User: The target is a pentatricopeptide repeat-containing protein from Heracleum sosnowskyi.

Target sequence: MDTAFWNAVIVGCTQNGYYLDSLRTFNLMRRETQVSHDSITLVSVISACGNLELLLEGQRSHGLAVKTLVDADIRVQNALIAMYGKLGEVHSAHLVFNFCNNRNLCSWNCMISALSQNNDAKEALALFHSLDFEPNEITIATIISVCTQLGLAGFGKQIHGYDFRFQFHKIHL

Starting minibinder: MSKEEKKKQKKELKPIMLRVLKGIIGKASKQYDDKTKKEAEKLAKKLKKNSSEKELEEVRKFIRKVNKKLEKK

Predicted structure:
């Protein structure tokens, strides 16, 4: 069984919410001396750790990504940001975000969401103001949630209908 | 890897792969069309009857195909 075989099962487990099975399958994969994980493997494993709220397993997966140099892949970096957000480890999410090479919109969405999930709504809004990509549906949904936390429900309705970046100048932070 | 270790590995994979197929069959997921759910049902019945390397590979190929569909959409 090759890396592609193991990845199909690990990804399938994570996509269907069987997070423990994803981790169990990864452990079986690691018993194979001639099979190595890749970025696809660790994205699913890191996601499973975040959804299970397993801080130590998430930190081990992060360390493994660094040791094997798959942490250079933006997909792995974004998965780590999202995981640390779910784990309440905002400082660790920030560290990964700040050390990303070639951040994409997903990187920004993951970090904004991490801040929003952890009662840092003002910082999430400030980070959105710094966004230099065109927002997508995920960006919009996340910022509406941020605005609701800050008591800006009227502005959240307007953001849904307008370009978010140009409207934020009207909000007092 | 010994013959006994490979046999143990297949024993541990079978229930995991059956759970993935059950997750695809589960109607709570809007991610999957009826054609995909029907194929998952067929493969789950096959895998329950026989868990040879051939059946595991057939189920793995199906799971990979489904995973790719979800990544695109």
């Amino acid at each position: 069984m090759d890396t592609a075989f193991w990845n199909a099962v690990i990804v399938g487990c994570t996509q269907n919410g069987y997070y423990l099975d994803s981790l169990r399958t990864f452990n079986l994969m690691r018993r194979e001396t001639q099979v190595s994980h890749d970025s696809i493997t660790l994205v699913s494993v890191i996601s499973a750790c975040g959804n299970l709220e397993l801080l130590l397993e998430g930190q081990r997966s992060h360390g493994l990504a660094v040791k094997t140099l798959v942490d250079a892949d933006i997909r792995v970096q974004n998965a780590l940001i999202a995981m640390y957000g779910k784990l309440g480890e905002v400082h660790s999410a920030h560290l990964v975000f700040n050390f990303c090479n070639n951040r994409n919109l997903c990187s920004w969405n993951c970090m904004i969401s991490a801040l929003s999930q952890n009662n840092d709504a003002k910082e999430a809004l400030a980070l959105f103001h710094s966004l230099d990509f065109e927002p997508n549906e995920i960006t919009i949904a996340t910022i509406i949630s941020v605005c609701t936390q800050l008591g800006l429900a009227g502005f959240g309705k307007q953001i849904h209908g307008y370009d978010f970046r140009f409207q934020f100048h009207k909000i007092h932070l | 890897m010994s013959k006994e270790e490979k046999k143990k590995q297949k024993k541990e994979l079978k229930p995991i792969m059956l759970r993935v197929l059950k997750g695809i069959i589960g109607k709570a997921s809007k991610q999957y069309d009826d054609k995909t759910k029907k194929e998952a049902e067929k493969l789950a019945k096959k895998l329950k009857k026989n868990s040879s390397e051939k059946e595991l590979e057939e189920v793995r190929k199906f799971i990979r195909k489904v995973n790719k569909k979800l990544e695109k959409k």

Advisor: All structures and changes in binding here are predictions, not measurements.

User: What do Q9L and K73Q do in the binder?

Advisor: This mutant outperforms the starting design in silico and becomes the parent. Q9, in helix 1, rests against target W6 and hydrogen-bonds to target E32. Leucine gives up that bond and touches both W6 and L28, a hydrophobic patch that plausibly suits it, while binder E12 loses its salt bridge to target R31. Position 73 has no stable target contact either way, so Q9L is the likelier contributor, though the pair leaves that unproven.

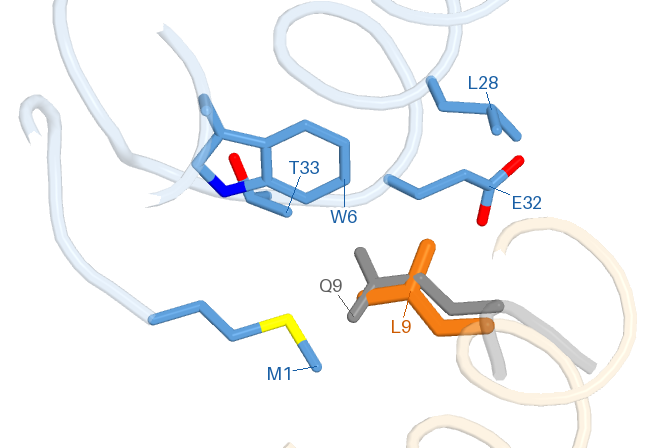
Q9L near target W6, L28 and E32, with the old side chain gray, the new one orange and target residues blue. Each close-up shows one of several predicted models, with close polar atoms joined by dashes; the text follows the consensus of the predictions, so the two can differ.

User: What about A40S?

Advisor: It underperforms in silico and is dropped. Neither side chain at this helix 2 position engages the target, so contacts don't explain the loss. Serine's weaker preference for helices may matter.

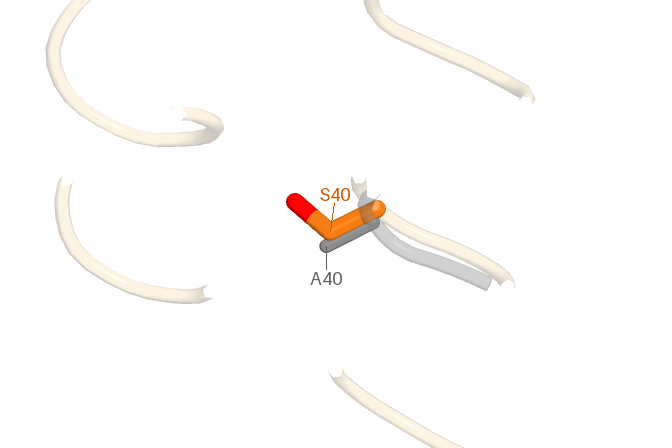
A40S, with no target residue close enough to draw.

User: And E57W?

Advisor: E57W outperforms the parent in silico and is carried forward. Both side chains only graze target F5 from helix 3, and binder Y32 loses a hydrogen bond to target N16, so the contacts offer no clear reason. Removing a negative charge near target D2 might help.

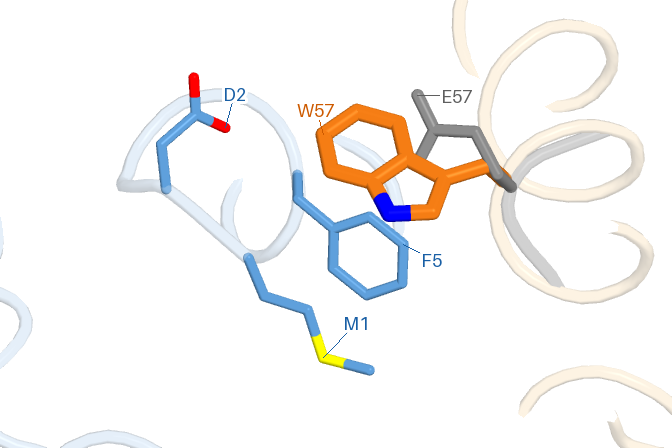
E57W beside target M1, D2 and F5.

User: How do R19Y and K27E fare together?

Advisor: They underperform badly in silico, and the mutant cannot be placed reliably on the target. In the parent's helix 1, R19 forms a salt bridge with target D21, and K27 hydrogen-bonds to the backbone of target Q15. Tyrosine lacks the charge for the first and glutamate cannot donate the second, so either substitution could be responsible.

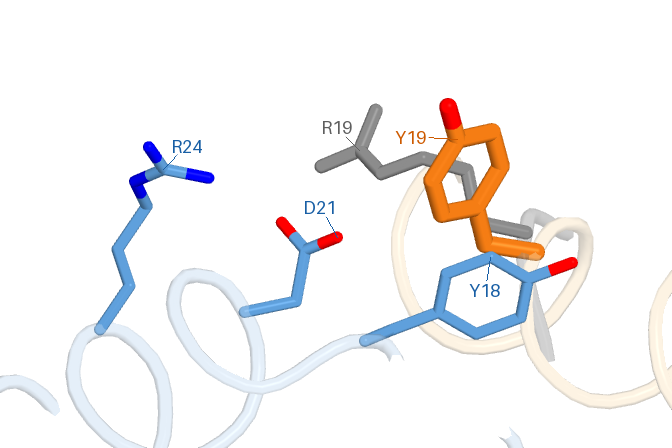
R19Y with target Y18, D21 and R24.

User: What happens with W57M?

Advisor: It underperforms by a wide margin in silico, so W57 stays. Methionine actually sits more firmly against target F5, and the binder regains Y32's hydrogen bond to target N16 while losing K27's to target Q15. That exchange hardly explains so large a drop.

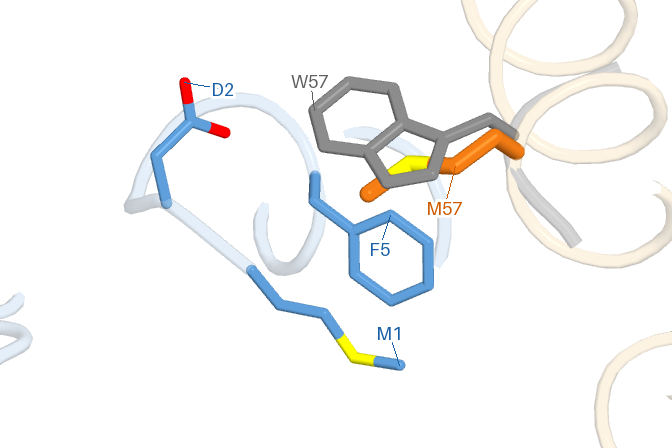
W57M beside target M1, D2 and F5.

User: What about E12K with V20I?

Advisor: The pair roughly matches the parent in silico and is not kept. In helix 1, K12 preserves the contact with target L28 and adds a salt bridge to target E32. I20 covers target G12 and C13, as valine does, and also reaches V9. Binder L13, however, loses touch with target F5.

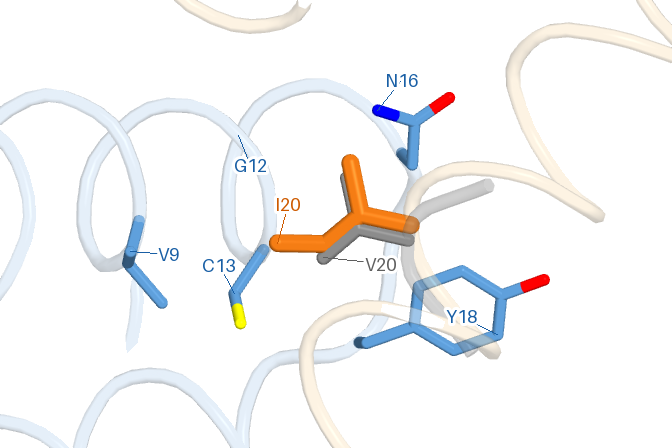
V20I among target V9, G12, C13, N16 and Y18.

User: And I24R?

Advisor: In silico it underperforms severely, leaving no trustworthy bound arrangement. The parent's I24, in helix 1, just brushes target N16. A long, charged side chain may be hard to accommodate there.

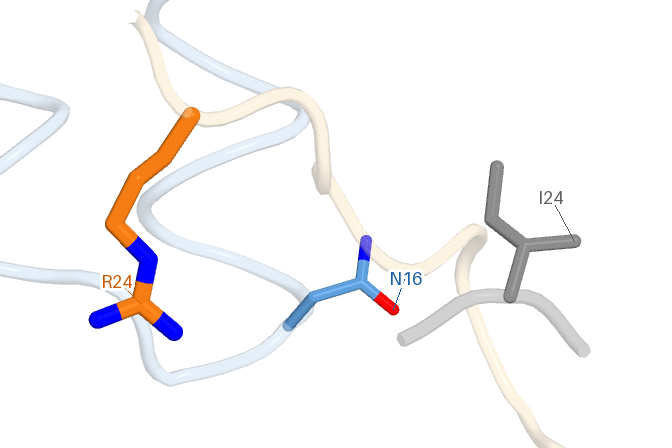
I24R near target N16, overlaid on the parent's pose.

User: What does E12K do alone?

Advisor: It comes out about level in silico, so the parent stands. Lysine again keeps target L28 and pairs with target E32, while binder L13 again leaves target F5. The new salt bridge brings no net predicted benefit, perhaps because that hydrophobic contact is lost.

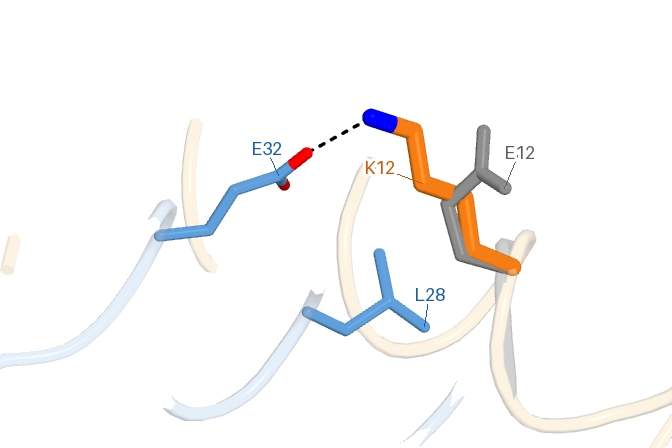
E12K with target L28 and E32.

User: How about R19K and I24E?

Advisor: This mutant underperforms in silico. K19 retains the salt bridge to target D21 and adds contact with target Y18, while binder E24 and K27 both hydrogen-bond to target N16. Meanwhile, binder L13 and I16 come away from target F5 and D21, respectively. The polar gains may not repay the lost packing, but neither substitution can be singled out.

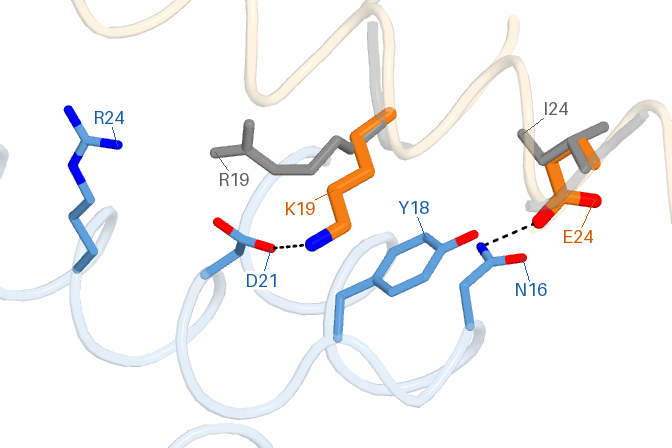
R19K and I24E near target N16, Y18, D21 and R24.

User: And V20I by itself?

Advisor: It underperforms heavily in silico. Isoleucine again adds target V9 to G12 and C13. Binder K8 gains a salt bridge to target E32 and Y32 bonds to target N16, but K27 releases target Q15. Extra bulk against a glycine might shift the helix, yet the same substitution is tolerated alongside E12K, so any penalty depends on context.

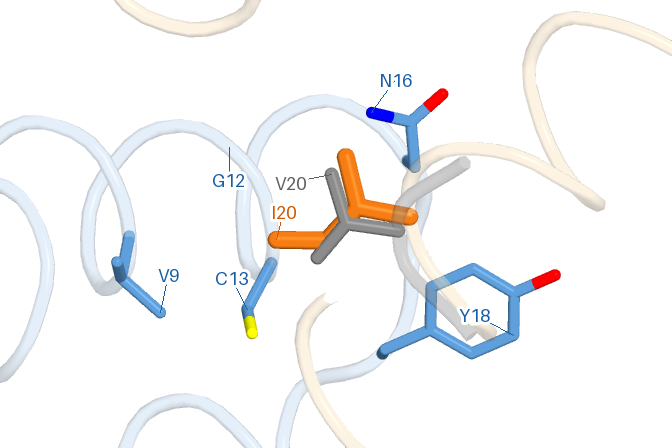
V20I facing target V9, G12 and C13.

User: What does L70V do?

Advisor: The mutant underperforms the parent in silico. Both residues lean on target Q15 from helix 3, but binder K27 loses its bond to that residue's backbone as Y32 gains one to target N16. Valine's shorter reach and poorer fit to helices are possible reasons.

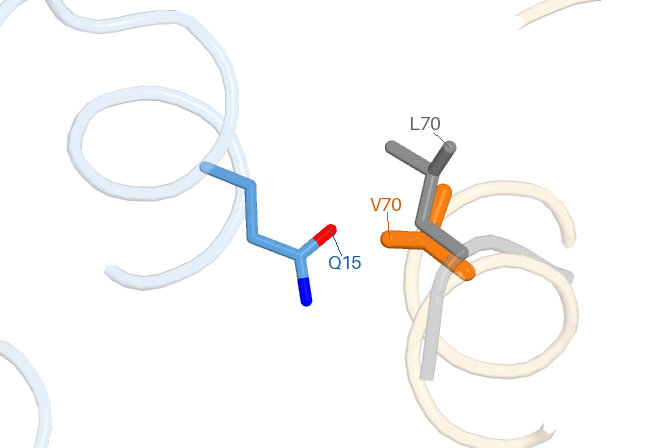
L70V beside target Q15.

User: And G26R?

Advisor: It makes little difference in silico and is left out. Glycine has no lasting target contact from this spot in helix 1, whereas arginine hydrogen-bonds to target Y18. Binder L13 loses target F5, which may offset the gain.

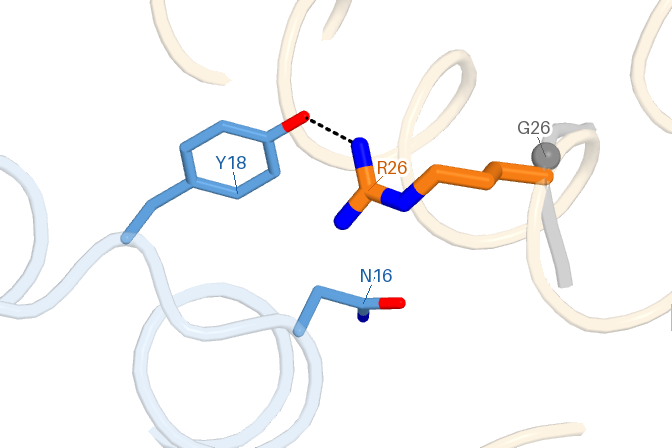
G26R near target N16 and Y18.

User: How does L9H fare?

Advisor: L9H underperforms sharply in silico. Histidine keeps target W6 but trades L28 for contact and a hydrogen bond with E32, much like the original glutamine. This supports the inference that position 9 does more by covering the hydrophobic patch than by making a polar bond.

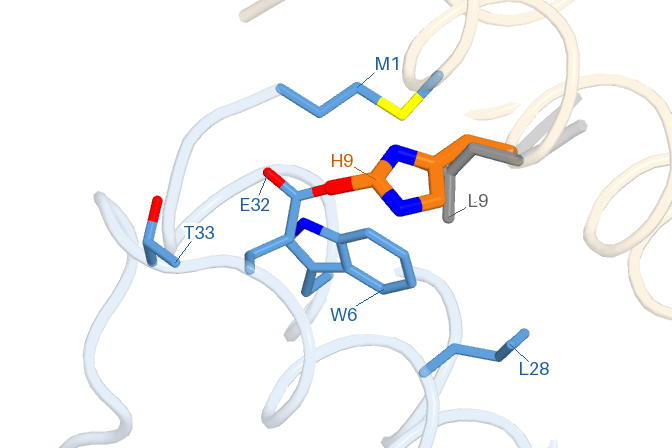
L9H with target W6, L28 and E32.

User: What about W57M combined with I63T?

Advisor: The combination greatly underperforms in silico, and its placement on the target is uncertain. In the parent's helix 3, W57 skims target F5, and I63 skims target A8 and G12. A polar threonine may suit that surface poorly, but W57M is already very costly alone, so the share due to I63T is unknown.

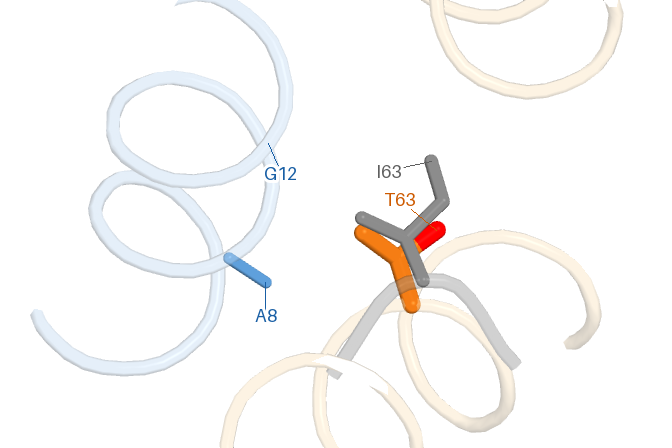
I63T near target A8 and G12.

User: And E12S with M17A?

Advisor: In silico these underperform by a long way, with no dependable model of the complex. In the parent's helix 1, E12 lies against target L28, and M17 against target F5 and V9. Shortening both probably strips away packing, although their effects cannot be separated.

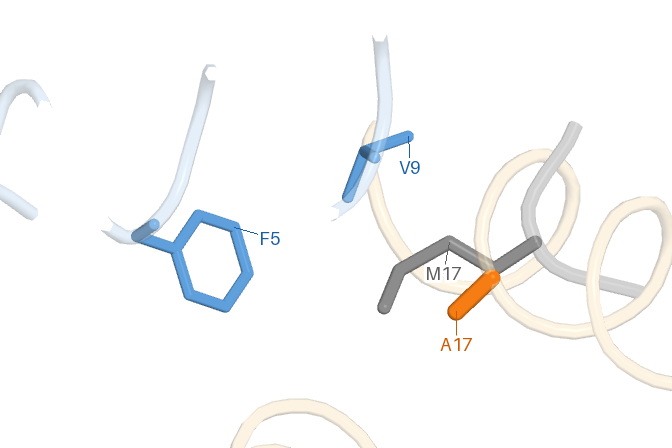
M17A with target F5 and V9.

User: What happens with R60A?

Advisor: It outperforms in silico and becomes the new parent. Arginine, in helix 3, contacts target A4, F5 and A8, whereas alanine keeps only F5. However, binder W57 now meets target D2 and I63 settles onto target A8, while R19 loses packing against target D21 but keeps the salt bridge. Removing a bulky, charged side chain plausibly lets helix 3 sit closer.

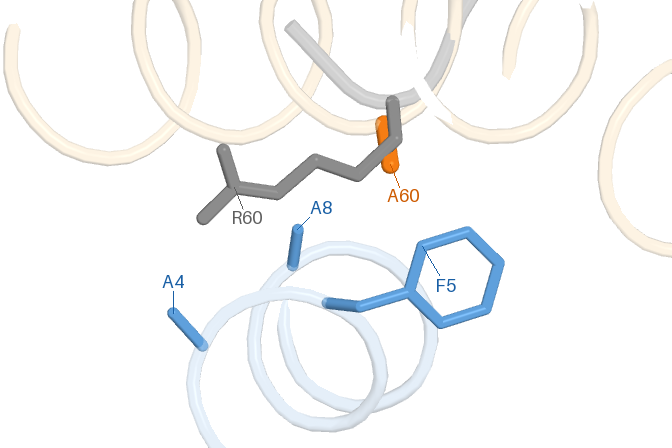
R60A beside target A4, F5 and A8.

User: And I63V?

Advisor: It is on a par with the parent in silico, so I63 stays. Isoleucine rests on target A8, while valine only grazes A8 and G12. That closer contact appears dispensable.

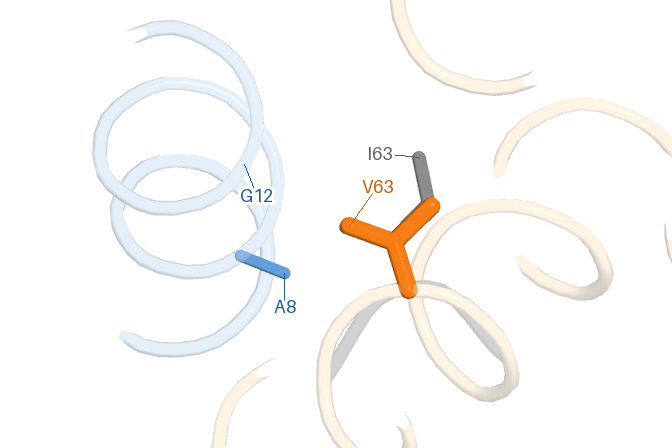
I63V near target A8 and G12.

User: Which design is best overall, and what does this target want from a binder?

Advisor: The design carrying Q9L, E57W, R60A and K73Q, which far outperforms the start in silico and has a confidently predicted interface.

Final sequence: MSKEEKKKLKKELKPIMLRVLKGIIGKASKQYDDKTKKEAEKLAKKLKKNSSEKELWEVAKFIRKVNKKLEKQ

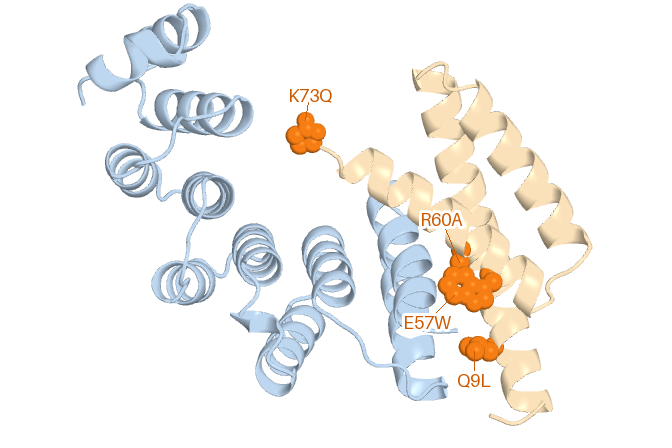
The final complex, with the target pale blue, the binder pale orange and side chains that differ from the start as orange spheres.

The predictions favor a largely hydrophobic face built from helices 1 and 3. In helix 1, leucine at 9 covers target W6 and L28, L13 and M17 gather around target F5, and valine at 20 fits against target G12 and C13. In helix 3, they favor tryptophan at 57 and a small alanine at 60 beside target F5, isoleucine or valine at 63, and leucine at 70 against target Q15. Polar links complete the modelled interface, from binder R19 to target D21, and from binder K27 and N67 to the target backbone at Q15 and A8.

They disfavor polar residues at 9, arginine at 24, serine at 40, methionine at 57, valine at 70 and V20I on its own. Shortening 12 and 17 together, or removing the positive charges at both 19 and 27, also fares poorly. An added salt bridge or hydrogen bond, as at 12 or 26, does not by itself improve predicted binding.